# Substitutions in a minibinder against peptidoglycan-associated lipoprotein

The target was peptidoglycan-associated lipoprotein from Pseudomonadota.

Target sequence: MKANTNILLAACTVALLSACSTPAPAPAPAPEPVKAAPAPTPAPAPVAAPVQAPLAAYLDPNSSIYKNRSVYFDFDKYTVKPEFDGLVADHGKFLASNPNVSVKVEGNTDDRGSAEYNLALGQKRAQALVTALKVQGAKDTQMEAISYGKEKPKATGSDDESRAQNRRDDIVYPSK

Starting binder: SAKELKEAAISILFAALEAVSALQEAFKDSKEAQKALKRLRYRVFEIFTPIIEKLEELDREEQ

All structures and binding effects described here were computed, not measured.

## E18T

As long as E18T was included, the binder was predicted to underperform the starting design, the first incumbent. Glu18, on binder helix 1, had hydrogen-bonded to target Tyr78. The mutant could not be placed reliably, but threonine was probably too short to keep that bond.

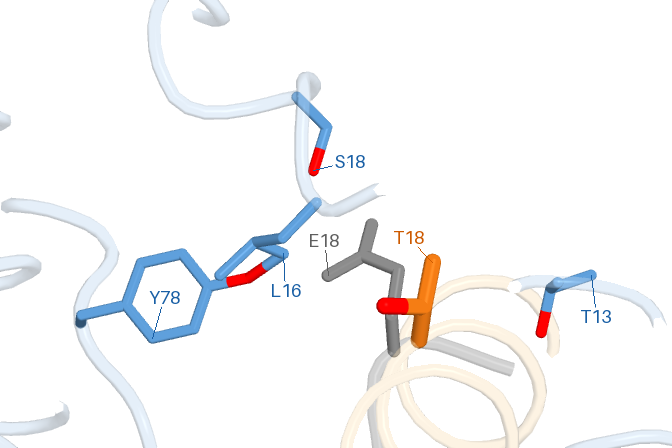
E18T overlaid on the earlier pose, with the old side chain gray, the new one orange, and target Thr13, Leu16, Ser18 and Tyr78 blue. Dashes in these pictures mark polar contacts in a single prediction; a bond that most other predictions lack is treated as absent in the text.

## E18Y+L40N

The E18Y+L40N mutant seemed, in the predictions, to bind far less strongly than the incumbent, and had no dependable pose. Tyrosine replaced the carboxylate facing target Tyr78 with a bulky ring. Leu40, on binder helix 2, had no stable target contact, but asparagine may have weakened that helix. Either substitution could have been responsible.

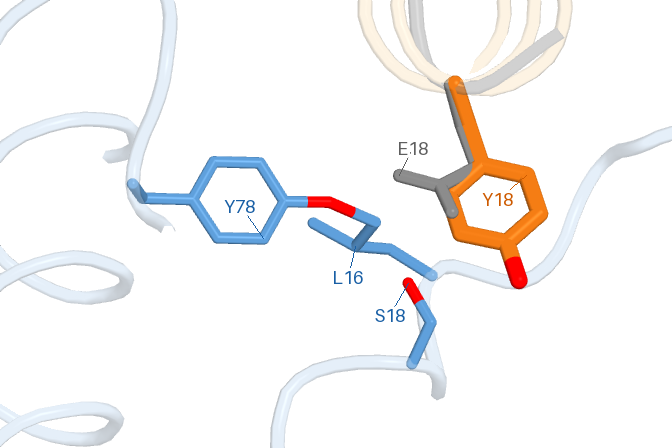
E18Y overlaid on the earlier pose, near target Leu16, Ser18 and Tyr78.

## F45H

Once F45H was introduced, binding was expected to increase greatly, and this mutant became the incumbent. Phe45, on binder helix 2, had rested against target Phe75, Asp76, Arg112, Gly113 and Tyr117. Histidine kept the packing with Phe75, Asp76 and Tyr117 and added a hydrogen bond to Asp76, suggesting that a polar ring suited this partly charged patch. The binder also shifted: its Tyr42 gained a hydrogen bond to target Arg112, while its Glu56 lost one to target Ser114.

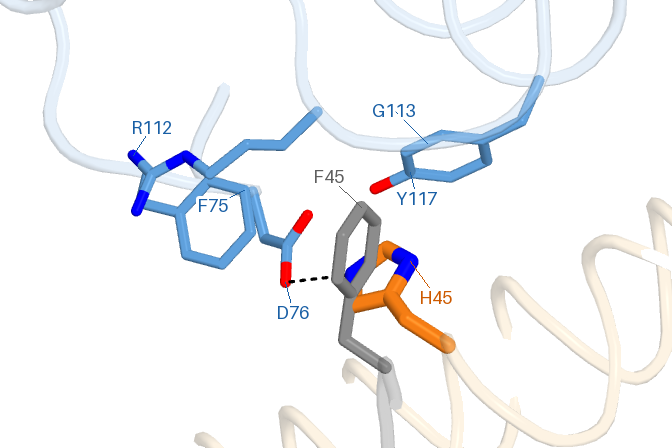
F45H among target Phe75, Asp76, Arg112, Gly113 and Tyr117.

## L17Q

L17Q, applied to the new incumbent, yielded a looser predicted binder and was dropped. Leu17, on binder helix 1, had lain against target Asp76 and Tyr117. Glutamine hydrogen-bonded to Asp76 but lost Tyr117, and the pose moved. Here the new bond may not have repaid the lost nonpolar packing.

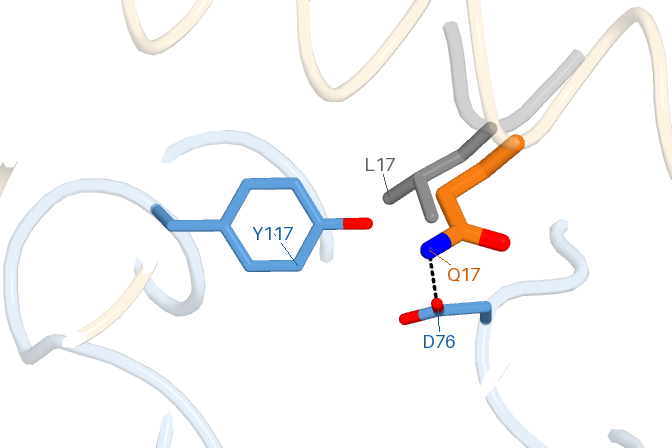
L17Q beside target Asp76 and Tyr117.

## Y42W+I52N

For Y42W+I52N, the computed binding outlook was strongly negative. On binder helix 2, Tyr42 had touched target Phe75 and hydrogen-bonded to target Arg112, while Ile52 had met target Glu116. Tryptophan lacks tyrosine's hydroxyl, and asparagine offers less nonpolar surface than isoleucine. Either loss might have mattered, but no reliable pose emerged to examine.

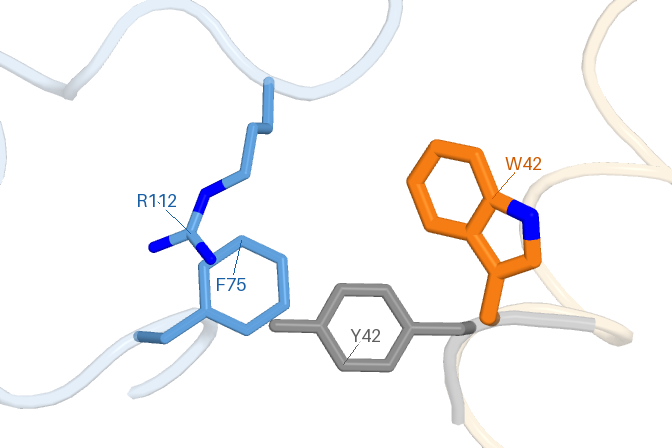
Y42W beside target Phe75 and Arg112.

## H45K

Carrying H45K, the binder was predicted to attach far less firmly, and its placement was uncertain. Lysine could in principle pair with target Asp76, but its flexible chain probably could not reproduce the packing of the binder's His45 ring against target Phe75 and Tyr117.

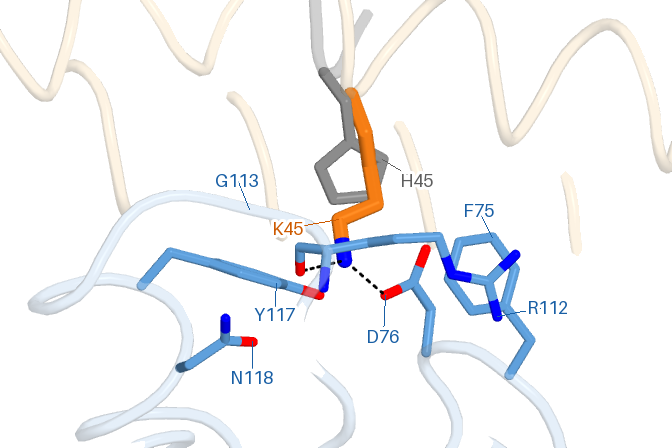
H45K among target Phe75, Asp76, Arg112, Gly113, Tyr117 and Asn118.

## F14L+Y42M

With F14L+Y42M included, the binder was expected to fall far short of the incumbent. Phe14, on binder helix 1, had nestled against target Tyr117, Ala120, Leu121 and Lys124, a helical surface that leucine might cover less fully. Methionine meanwhile removed the ring and hydroxyl of binder Tyr42. The mutant lacked a trustworthy pose, and the two effects could not be separated.

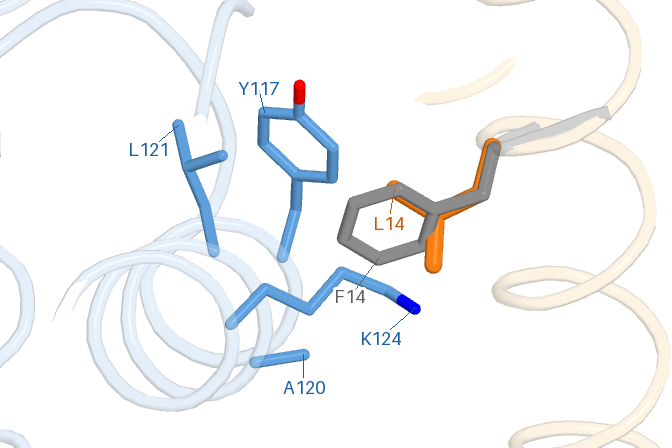
F14L overlaid on the earlier pose, near target Tyr117, Ala120, Leu121 and Lys124.

## R41L

As modelled, the R41L mutant seemed to bind much less strongly than the incumbent. Arg41, on binder helix 2, had contacted target Phe75 and formed a salt bridge with target Asp76, despite the nearby positive charge of target Lys77. Leucine kept only Phe75, and the binder shifted. Losing the attraction apparently outweighed any relief from repulsion.

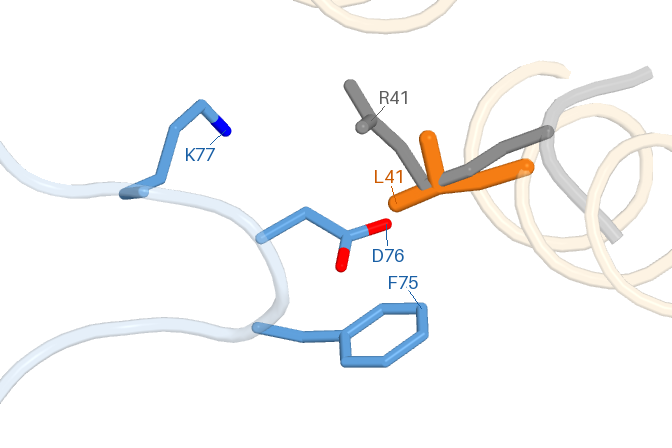
R41L beside target Phe75, Asp76 and Lys77.

## T49D+E53W

Once T49D+E53W was introduced, binding was expected to decrease. On binder helix 2, Thr49 had packed against target Ser114, which Glu53 only grazed. In the mutant, Asp49 merely brushed target Gly113 and Ser114, and Trp53 found no lasting partner. The pair seemingly gave up a close fit to this loop for little return.

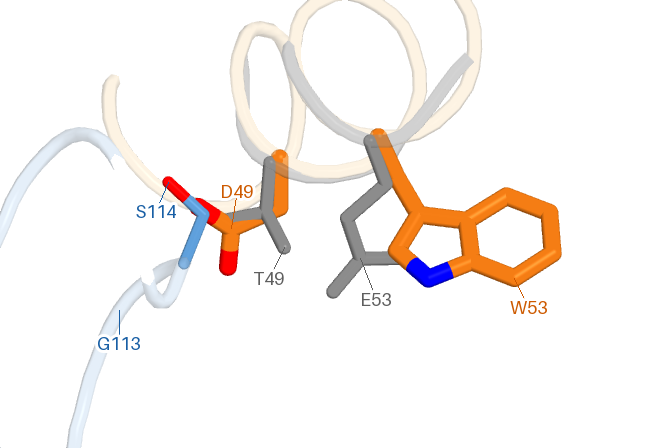
T49D+E53W near target Gly113 and Ser114, with the old binder overlaid on the new pose.

## F14V+E18D

F14V+E18D, applied to the incumbent, yielded a much looser predicted binder with no well-defined pose. Both substitutions shortened side chains on binder helix 1. Valine probably could not span the target surface from Tyr117 to Lys124, and aspartate, though still negative, may have fallen short of target Tyr78.

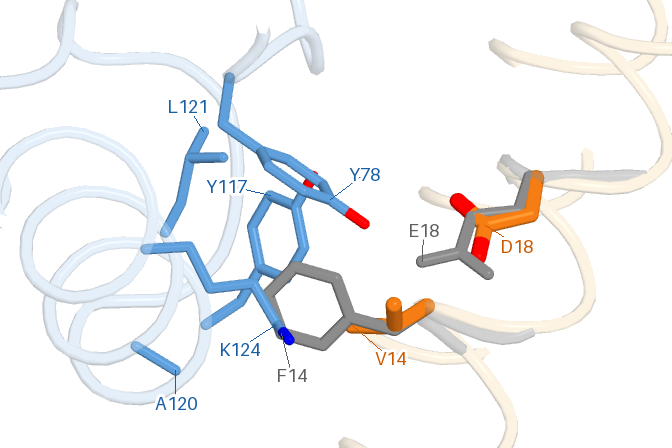
F14V+E18D overlaid on the earlier pose, near target Tyr78, Tyr117, Ala120, Leu121 and Lys124.

## I12S+L17Q

For I12S+L17Q, the computed binding outlook was strongly positive, and both substitutions joined F45H in the incumbent. Binder Gln17 again traded packing against target Tyr117 for a hydrogen bond to target Asp76. Elsewhere, binder Ile10 gained contact with Tyr117, and binder Gln24 hydrogen-bonded to target Lys77. Losses included the binder's Arg41 salt bridge and Tyr42 hydrogen bond.

Because L17Q alone had hurt the same parent, I12S made the difference between those two mutants. Yet position 12, on binder helix 1, made no persistent target contact before or after, so its contacts did not explain the gain. An indirect effect on how the helices sat was plausible, but I12S was never tested alone.

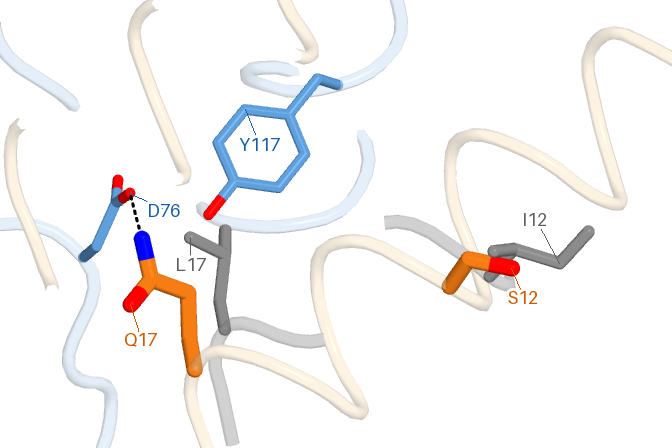
I12S+L17Q with target Asp76 and Tyr117.

## E18D+H45N

Carrying E18D+H45N, the binder was predicted to attach far less firmly than the new incumbent. Binder His45 had contacted target Phe75, Asp76, Arg112 and Tyr117, hydrogen-bonding to Asp76 and the target's Gly113 backbone. Asparagine can hydrogen-bond but has no ring, and aspartate again shortened the reach toward target Tyr78. Both explanations remained tentative without a reliable pose.

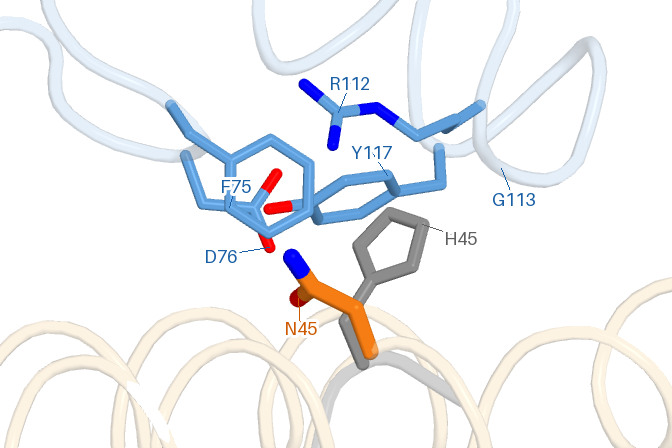
H45N overlaid on the earlier pose, near target Phe75, Asp76, Arg112, Gly113 and Tyr117.

## R41L in the I12S+L17Q+F45H background

As long as R41L was included, the binder was expected to underperform this incumbent too. Binder Arg41 now lacked its salt bridge but lay against target Phe75, Asp76 and Lys77. Leucine touched only Asp76, and binder Gln17 lost its hydrogen bond to that residue. Arginine therefore seemed to contribute reach as well as charge.

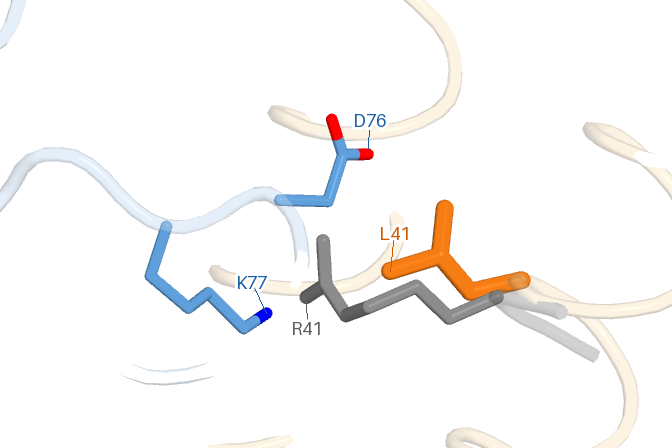
R41L near target Asp76 and Lys77, with the old binder overlaid on the new pose.

## E56L

The E56L mutant seemed, by prediction, to bind far less strongly. Glu56, on binder helix 2, had hydrogen-bonded to target Ser114 and the backbone of target Glu116, despite sharing the latter's charge. Leucine still touched Glu116 but made neither bond, and the pose changed. Those bonds were probably worth more than the repulsion cost.

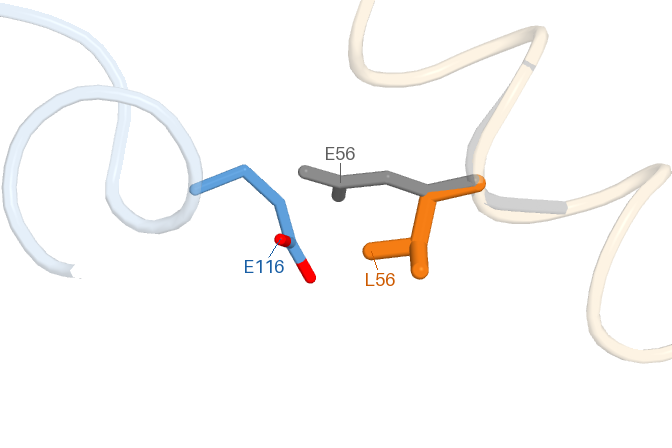
E56L near target Glu116, with the old binder overlaid on the new pose.

## I10L

Once I10L was introduced, binding was expected to decline relative to the incumbent. At this site on binder helix 1, both side chains packed against target Glu116 and Tyr117, so the contacts offered no explanation. Isoleucine's branching may simply have fitted better.

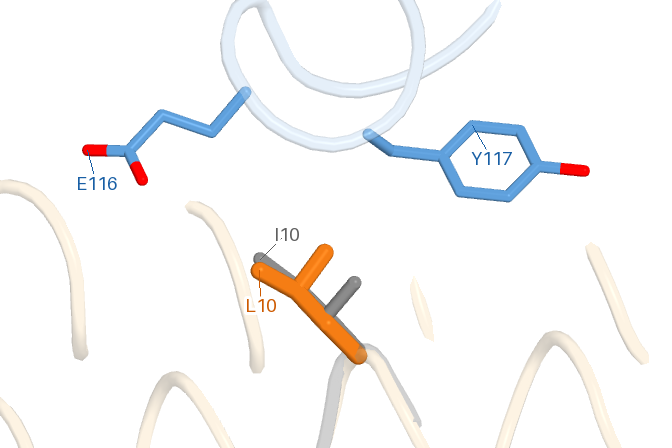
I10L near target Glu116 and Tyr117, with the old binder overlaid on the new pose.

## F14D

F14D, applied to the incumbent, yielded a far looser predicted binder that could not be confidently positioned. This mutant isolated binder position 14, replacing the ring against target Tyr117, Ala120, Leu121 and Lys124 with a short, charged group. Lost packing and the cost of burying a carboxylate were likely causes, and the former also fitted the leucine and valine mutants.

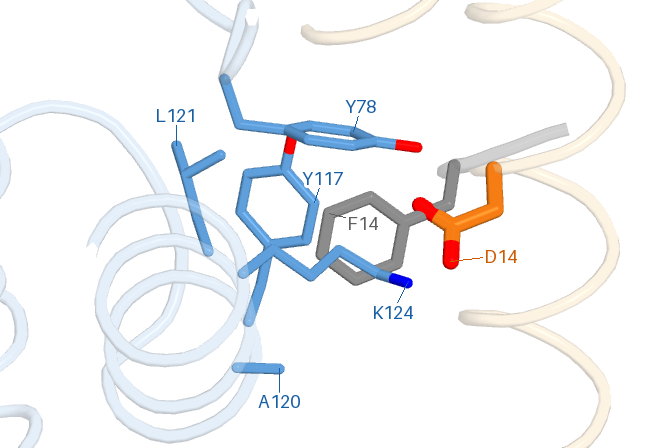
F14D overlaid on the earlier pose, near target Tyr78, Tyr117, Ala120, Leu121 and Lys124.

## K6F

For K6F, the computed binding outlook was strongly negative. Lys6, on binder helix 1, had formed a salt bridge with target Glu116, and phenylalanine kept only the packing. Binder Glu56 also lost both hydrogen bonds, and binder Ile52 left target Ser114, suggesting that the charge pair steadied this whole end of the interface.

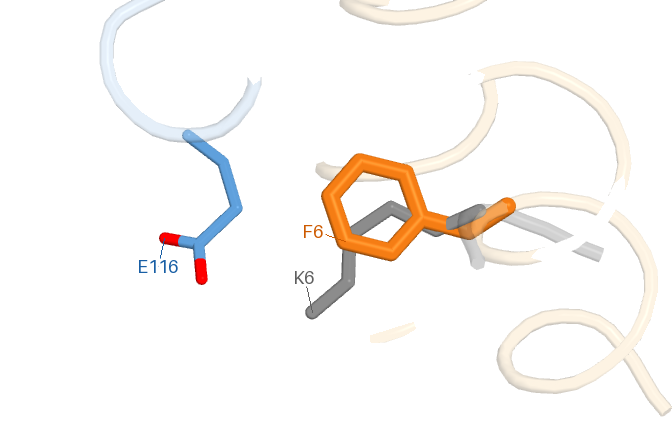
K6F beside target Glu116.

## The final design: I12S+L17Q+F45H

The best design overall carried I12S+L17Q+F45H. It was predicted to bind far better than the start, with a confidently modelled interface.

Final binder: SAKELKEAAISSLFAAQEAVSALQEAFKDSKEAQKALKRLRYRVHEIFTPIIEKLEELDREEQ

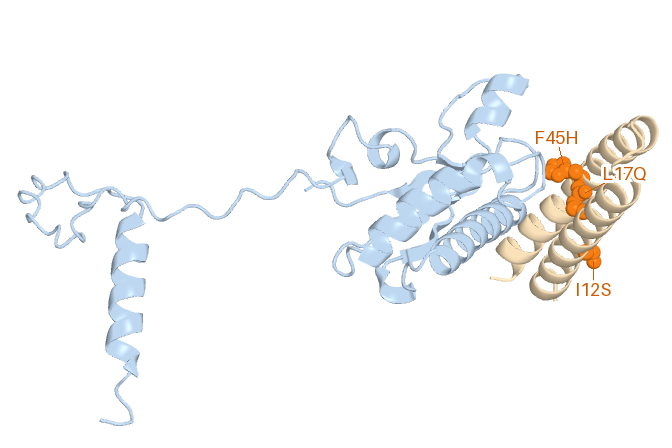
The final complex, with the target pale blue, the binder pale orange and the I12S+L17Q+F45H side chains as orange spheres.

## What this target wants from a binder

On binder helix 1, the predictions favored an aromatic Phe14 against the target surface from Tyr117 to Lys124, with isoleucine over leucine at position 10. They also favored a positive Lys6 for target Glu116 and a long Glu18 for target Tyr78. Binder Gln17, bonding to target Asp76, was favored only alongside Ser12.

On binder helix 2, they favored the polar ring of His45 and the long, positive Arg41 at the target's Phe75–Asp76 loop, and a hydrogen-bond acceptor, Glu56, for target Ser114 and the Glu116 backbone. Support for binder Tyr42, Thr49 and Ile52 came only from double mutants.

The predictions argued against shrinking binder positions 14 and 18, removing the ring at 45, or making 6, 41 or 56 hydrophobic, even where that removed a like charge near the target.